Fitting a nanobody to a YgiT-type zinc finger protein

A surface that mixes oily side chains with charged ones poses an awkward chemical problem. A binder gains by covering the hydrocarbon, but any charge it buries along the way loses its water and needs a new partner. The largely helical site considered here, on a YgiT-type zinc finger domain-containing protein from Paenibacillaceae, is such a surface, with leucines and aromatic rings lying among acids and arginines.

The target sequence: MTITCTCGSVMRLSLRTLIYSSKVEINNVPIYTCESCHRSEVFSAVKGDLTSLIEHIADSQDEPSKIRFDECNELAFLLMKASDQELLHESLMNIIEERINELLDMLLLAKSLNDPAWVEELRGRLRQISDHYVISGTLGRDH

The starting binder, a nanobody of 113 residues: EVQLVESGGGVVQPGGSLRLSCVASRITIRRNAMAWYRQTPGNQRDWLATISPSSATLYADSVKGRFTVSRDNAKNTVYLQMNSLRPEDTALYYCRDLGMGYWGQGTLVTVSS

Co-folded model of the target and the binder:
């Protein structure tokens, strides 16, 4: 996934660590960085969740010193898994399909438990994936 | 490194009770379902119980009524209370974070007759 910088060069997506208030490390944040001018920007699809996380840290007194953004955002999770499995030659599509199946299994479980808050949370996670990736064979039947 | 550490296993007589704990580090379990499994040598891991982020629970028929799963999100911990233990409950017991897919290393429970 690449985009074009305002300087005309390619920006590349990578997982970076942000430091908030000189105290809290936020790991695995997807950030575009320009190869030429070194400007950076947060991947737009994750900005909402990152902003929400920072607001929670600002409102809380007992936050951990290290927080994993991949725990809060499915696109960050998928990018982390793709990075970890590079040596295993597993395709990005296989990683996405496996995650969708895991989330769908959990969704069935949440429905069987009559846990509507968890159902809605899992549907939000699935939307993060589907809004960014098109997987017609899996999602086309369920929408 | 992310770790799930089970504890509380041991040797107990049939009919006895044990309480297992699973403490998570470098991962927050509050938003994730957690589950317990067990494994005997040469077999696949068997699912036992699941607890949702809001503490709704589901059990395998083999343990329903005898085992209780619970969670303490403030301590980043999940528990398995095991009552009325039987020799066939002898196994290595694992916890799992279903949201992120991590496994613990297991704690051994032996029910000797």
């Amino acid at each position: 996934m690449t985009i074009t910088c305002t300087c005309g060069s390619v920006m590349r997506l990578s997982l970076r660590t942000l430091i908030y208030s000189s105290k809290v490390e936020i790991n695995n944040v997807p950030i575009y960085t320009c190869e030429s001018c070194h400007r950076s920007e947060v991947f737009s699809a994750v900005k909402g969740d990152l902003t929400s996380l920072i607001e929670h840290i600002a409102d809380s007194q007992d936050e951990p010193s290290k927080i994993r953004f991949d725990e809060c955002n499915e696109l960050a999770f998928l990018l982390m898994k793709a990075s970890d499995q590079e040596l295993l030659h597993e395709s990005l599509m296989n990683i996405i399909e496996e995650r969708i199946n895991e989330l769908l299994d959990m969704l069935l479980l949440a429905k069987s438990l009559n846990d509507p808050a968890w159902v809605e949370e899992l549907r939000g996670r699935l939307r993060q994936i589907s809004d960014h990736y098109v997987i017609s064979g899996t999602l086309g039947r369920d929408h | 490194e992310v770790q799930l550490v089970e504890s509380g296993g041991g040797v107990v007589q049939p009919g006895g009770s044990l309480r297992l704990s699973c403490v998570a580090s470098r991962i927050t379990i509050r938003r994730n379902a957690m589950a317990w499994y067990r494994q005997t040598p040469g077999n696949q891991r068997d699912w036992l119980a699941t607890i949702s982020p809001s503490s709704a629970t589901l059990y395998a028929d083999s343990v329903k009524g005898r085992f209780t799963v619970s969670r303490d999100n403030a301590k980043n911990t999940v528990y398995l209370q095991m009552n009325s233990l039987r020799p066939e409950d002898t196994a290595l017991y694992y916890c799992r974070d279903l949201g992120m897919g991590y496994w613990g290393q297991g704690t051994l429970v032996t029910v000797s007759s």

Residues are numbered sequentially along each chain, without an antibody numbering scheme. All structures and binding outcomes here were estimated by computation, and none was measured.

In the starting model, the binder's CDR1 loop reached target E71 and R125. CDR2 lay against target L109, L113, D115 and W118, while CDR3 met target R68, D70, E71, F77 and R99. Each trial made one or more substitutions in the incumbent, meaning the best design so far, and was compared with it.

In trial 1, S54->K in CDR2 was predicted to be strongly unfavorable for binding. The serine had formed a hydrogen bond with target D115, and the lysine variant had no reliable docked arrangement. Lysine beside aspartate sounds attractive, but its charge sits at the end of a long chain, which may have overshot a partner that serine could already reach.

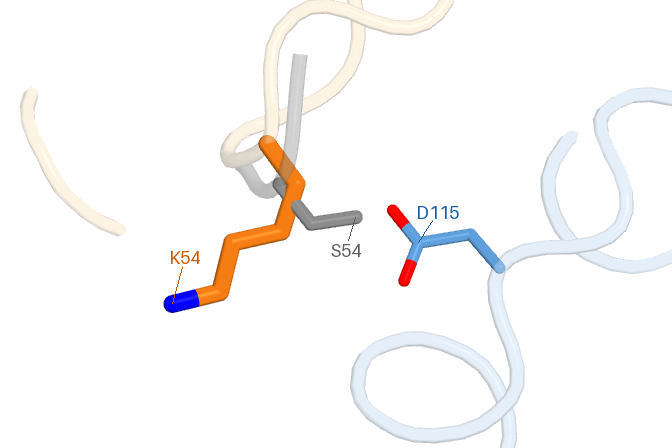
S54->K beside target D115, with the old side chain in gray, the new one in orange and target residues in blue. In every panel, a dashed line is a polar contact in that particular model; only those that persist from model to model count as bonds in the text.

In trial 2, grafting M100->L onto the incumbent left its predicted grip about unchanged. This CDR3 methionine had rested against target D70, E71 and F77. Leucine kept only F77, while binder R31 gained a hydrogen bond to the backbone of target E71. Either hydrophobic side chain apparently served the aromatic ring well enough, and methionine stayed.

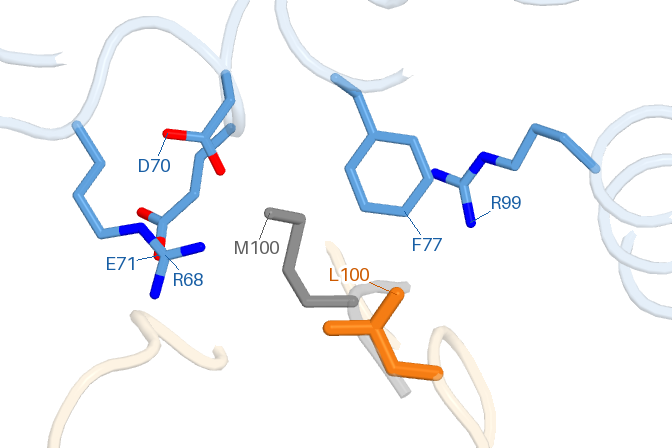
M100->L with target R68, D70, E71, F77 and R99.

Trial 3 tested L58->F in CDR2, which seemed to leave predicted affinity far lower. Leucine had lain against target L113, and with phenylalanine the complex could not be modelled with confidence. Both residues are hydrophobic, so the likelier difficulty was the size and shape of a rigid ring.

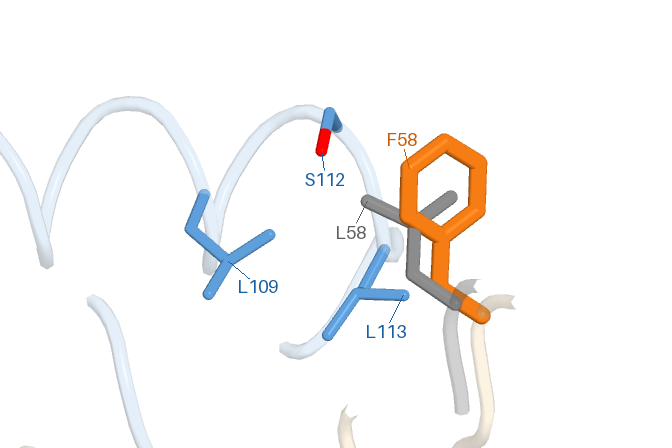
L58->F with target L109, S112 and L113.

The S54->N variant of trial 4 was predicted to bind better. Asparagine preserved the hydrogen bond to target D115 and also nestled against that residue. Elsewhere, binder T28 gained a hydrogen bond to target E71, while binder I27, A56 and M100 lost contact with target E71, L113 and D70, respectively. A short, neutral amide plausibly offered a closer fit without the excess reach of lysine. This became the incumbent.

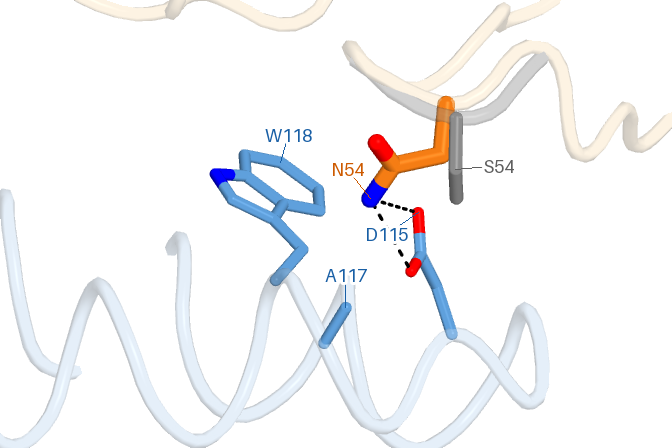
S54->N with target D115, A117 and W118.

Trial 5 changed the binder by R31->K in CDR1, and a large predicted impairment followed. The arginine's backbone had formed a hydrogen bond with target R125, whereas lysine held no lasting contact. Binder T28 also lost a hydrogen bond to target E71, although binder A56 regained target L113. Since both charge and backbone atoms were conserved, the arginine side chain may have helped to position the loop.

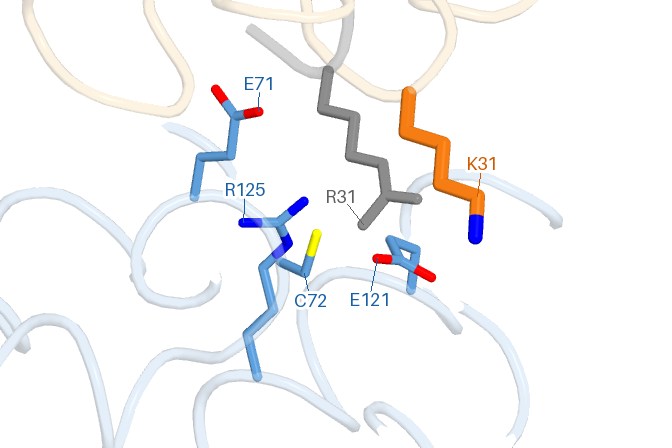
R31->K with target E71, C72, E121 and R125.

In trial 6, S52->R in CDR2 raised a flag for a possible large loss of affinity. Serine had made a hydrogen bond to target D115 while sitting against target W118, and the variant could not be placed convincingly. Arginine can pair with both acids and aromatic rings, but there was probably too little room for it here.

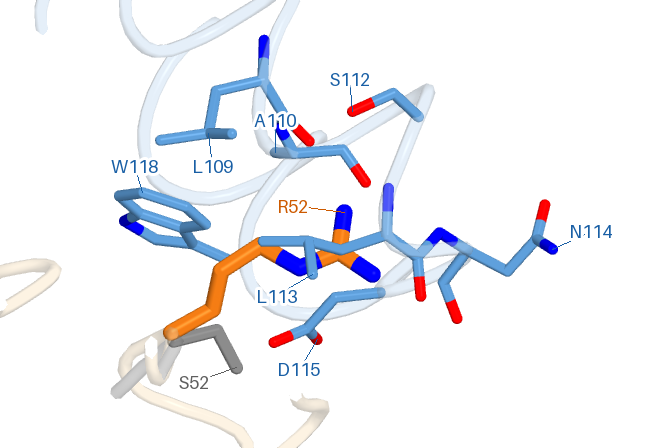
S52->R, with the variant laid onto the earlier design's pose, near target L109, L113, D115 and W118.

Trial 7 returned to L58->F, now alongside N54, and it was computed to be strongly unfavorable. The incumbent's leucine only grazed target S112 and L113, yet phenylalanine again left the docking uncertain. A lightly engaged position, it appears, need not have space for a larger residue.

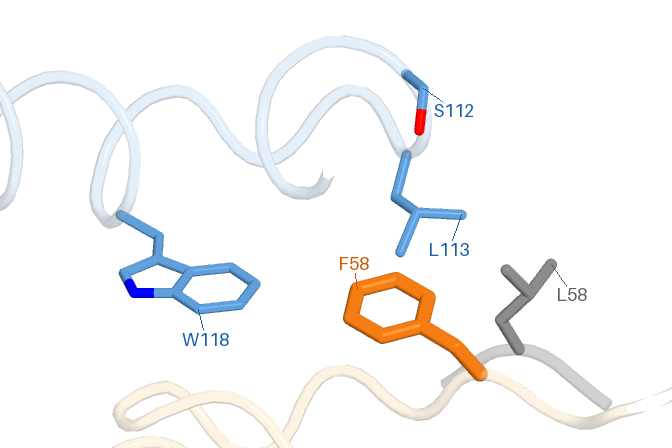
L58->F with target S112, L113 and W118.

In trial 8, putting G99->S into the incumbent's CDR3 loosened its modelled grip. The backbone hydrogen bond to target R99 survived, and serine added no contact of its own. Binder I27 regained target E71 as binder T28 lost a hydrogen bond to it. One reading is that a hydroxyl near target M106 gave up water without finding a partner.

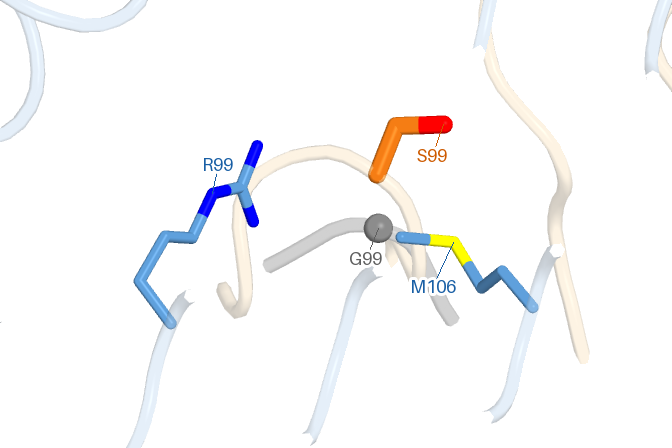
Binder G99->S with target R99 and M106.

Trial 9 combined L98->I and G99->L in CDR3, which appeared to leave predicted affinity higher. Binder L98 had only brushed target M106 and L109, but isoleucine settled against M106. The new binder L99 kept the backbone hydrogen bond to target R99 and added side-chain contact with target M106 and R125. In CDR1, binder I27 met target R68 and E71, binder T28 lost a hydrogen bond to target E71, and binder R26 approached the similarly charged target K66.

Hydrocarbon can cover both a methionine and the nonpolar stem of an arginine, which may explain why the pair succeeded where serine had not. The trial could not divide the credit between the substitutions, and both passed into the new incumbent.

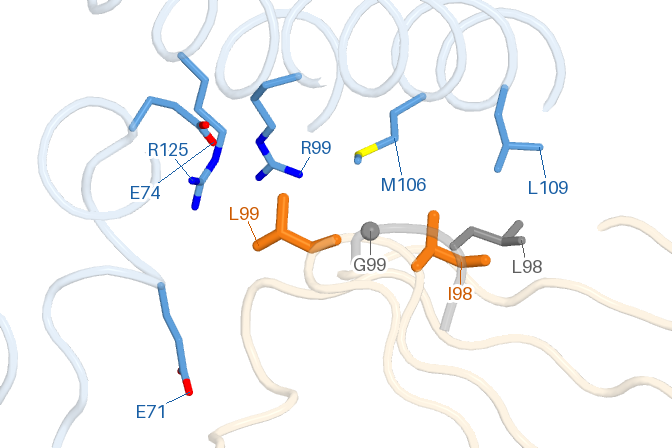
Binder L98->I and G99->L with target E71, E74, R99, M106, L109 and R125.

The I27->N variant of trial 10, altered in CDR1, was expected to bind better. Isoleucine had touched target R68 and E71, while asparagine had no persistent contact. Its neighbors changed partners: binder I29 reached target H56, and binder R30 formed a salt bridge with target E121, albeit close to the positive target R125. Binder R26 moved away from target K66, and the backbone hydrogen bond from binder T28 to target E71 disappeared. The benefit thus seemed indirect, with a polar residue letting the loop settle differently. N27 was carried forward.

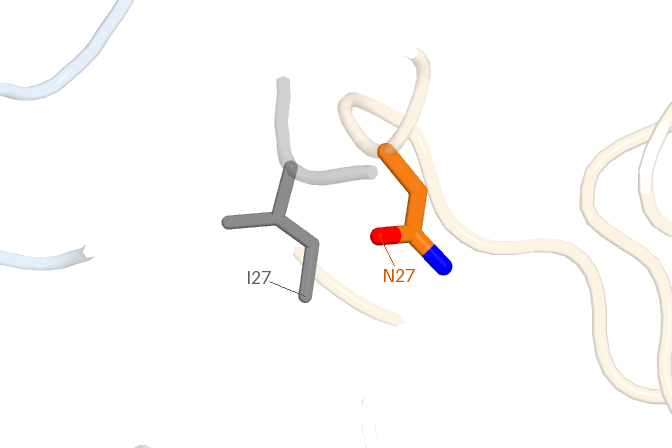
I27->N, with the old binder laid onto the new pose and no target residue close enough to draw.

Trial 11 introduced T28->D in CDR1, and the computed consequence was impaired binding. Threonine had no stable target contact by this stage, and aspartate just skimmed target E71. Binder I29 lost target H56, and binder R30 left both target E121 and R125. An acid near a glutamate may have disturbed the loop's new arrangement.

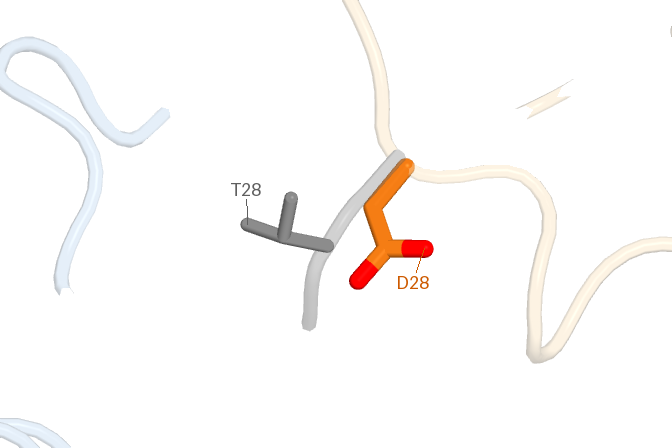
T28->D, with the old binder laid onto the new pose and no target residue close enough to draw.

In trial 12, S52->N was flagged for a possible steep drop in affinity. Like serine, asparagine formed a hydrogen bond to target D115 and touched target W118, and it added target L113. However, neither it nor binder N54 fitted snugly against D115 any longer, and binder I29 lost target H56. These changes hardly explain so large an effect, though together with the arginine result they suggest a tight limit on size at binder position 52.

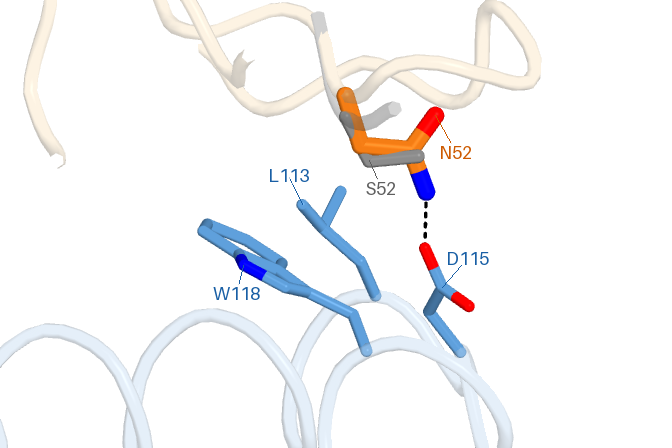
S52->N with target L113, D115 and W118.

In trial 13, A56->L in CDR2 was predicted to be neutral for binding. Alanine already touched target L113, and leucine extended that contact to target D115. Hydrocarbon laid against a carboxylate probably earned little, so the incumbent kept its alanine.

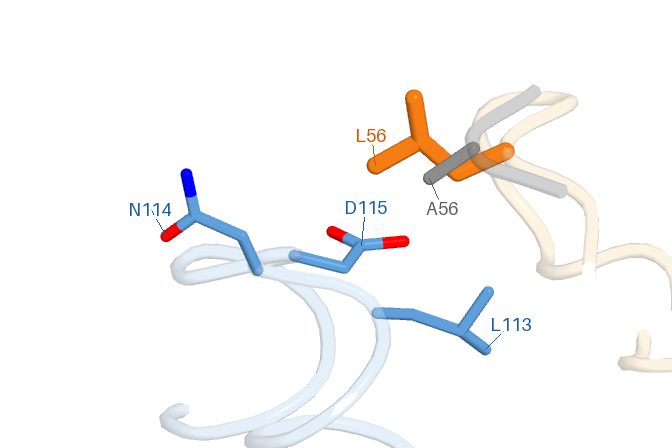
A56->L with target L113, N114 and D115.

In trial 14, applying the reversion L99->G to the incumbent greatly loosened its predicted grip. Leucine had supplied the backbone hydrogen bond to target R99 and contact with target R125, while glycine scarcely reached target M106. The binder shifted, with its T28 and R31 meeting target E71 and its R31 also touching target C72. Binder I29 lost target H56, and binder R30 lost its salt bridge. Because binder I98 was still present, this isolated the leucine as important in this design, perhaps as an anchor for the whole pose.

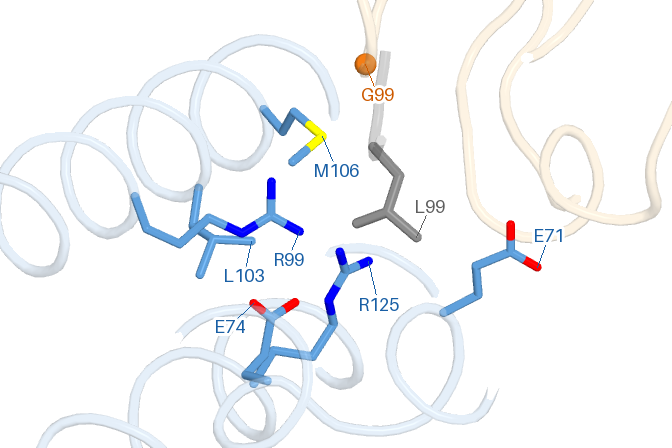
Binder L99->G with target E71, E74, R99, L103, M106 and R125.

Trial 15 paired T28->D with T50->K in CDR2, and predicted affinity appeared to end up lower. Binder T50 had been only loosely in touch with target L109 and L113, and lysine lay against L109. The aspartate again skimmed target E71, with the same losses at binder I29 and R30 as in trial 11. That resemblance pointed to the aspartate as the likely cause.

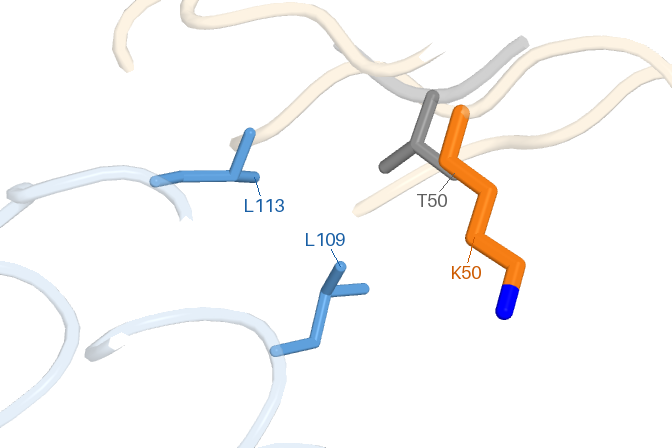
The T50->K substitution with target L109 and L113.

The T50->K variant of trial 16 was predicted to bind about as well as the incumbent. Lysine again replaced the threonine's glancing contacts by leaning on target L109, presumably through its hydrocarbon stem, and formed no salt bridge. It was not kept, but its neutrality supported blaming the aspartate in the preceding trial.

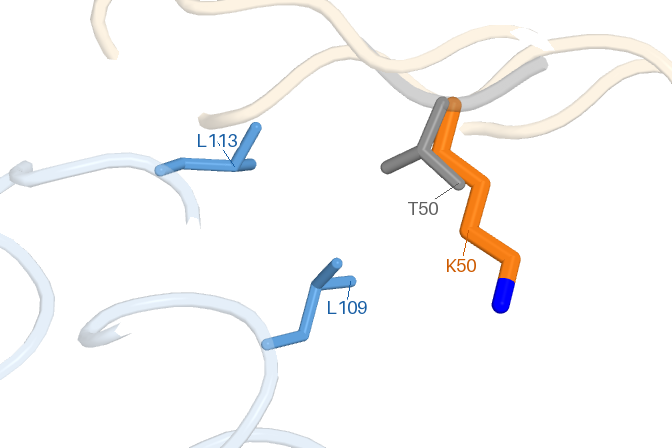
T50->K with target L109 and L113.

Trial 17 changed the binder by both T50->K and A56->L, with no net effect on computed binding. As when tested separately, lysine met target L109 and leucine covered target L113 and D115. Binder N27 picked up target K66, while binder I29 lost target H56, suggesting that the latter contact was not essential by itself. The incumbent stood.

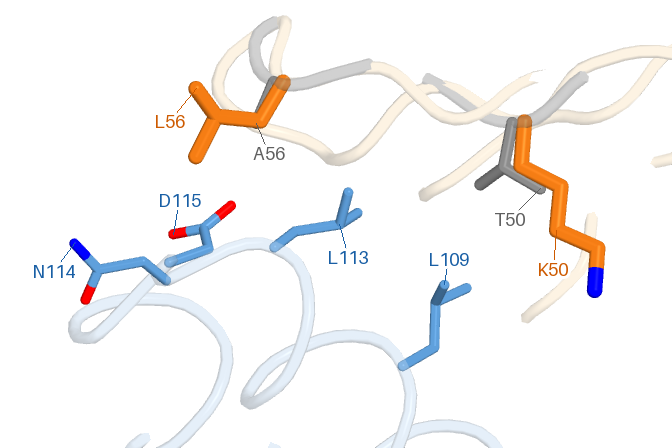
T50->K and A56->L with target L109, L113, N114 and D115.

The best design overall was therefore the one from trial 10, carrying I27->N, S54->N, L98->I and G99->L. Its interface was modelled with confidence, and it was predicted to bind far better than the starting nanobody.

Its sequence: EVQLVESGGGVVQPGGSLRLSCVASRNTIRRNAMAWYRQTPGNQRDWLATISPNSATLYADSVKGRFTVSRDNAKNTVYLQMNSLRPEDTALYYCRDILMGYWGQGTLVTVSS

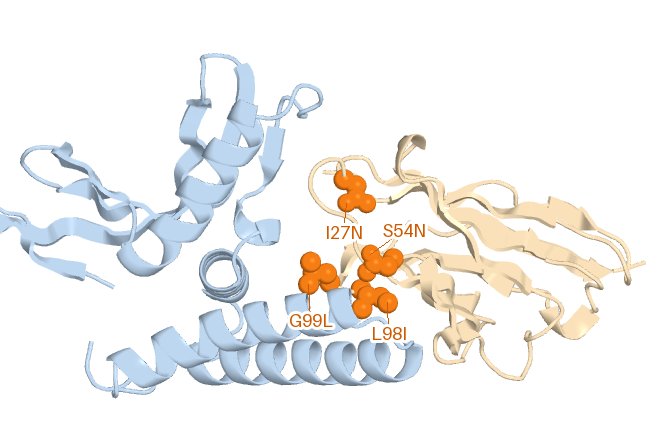
The whole final complex, with the target in pale blue, the binder in pale orange and side chains that differ from the start as orange spheres.

For this target, the predictions favor a hydrophobic CDR3. Leucine at binder position 99 covers target R125 and makes a backbone hydrogen bond to target R99, while binder I98 meets target M106. Methionine or leucine at binder position 100 suits target F77, and binder Y102 supplies a hydrogen bond to target R68. In CDR2, they favor compact, neutral hydrogen-bonding residues around target D115, namely serine at 52 and asparagine at 54. Binder A33 and P53 rest on target W118, and binder A56 and L58 on target L113. In CDR1, they favor a polar asparagine at 27, with binder I29 against target L53, H56 and I67, and binder R30 paired with target E121.

The predictions argue against enlarging binder position 52, and against lysine at 54, phenylalanine at 58, aspartate at 28, and glycine or serine at 99. They also favor keeping arginine over lysine at 31, although it made no clear contact in the final model. The larger side chains tried at binder positions 50 and 56 were tolerated, but their added contact brought no predicted gain in affinity.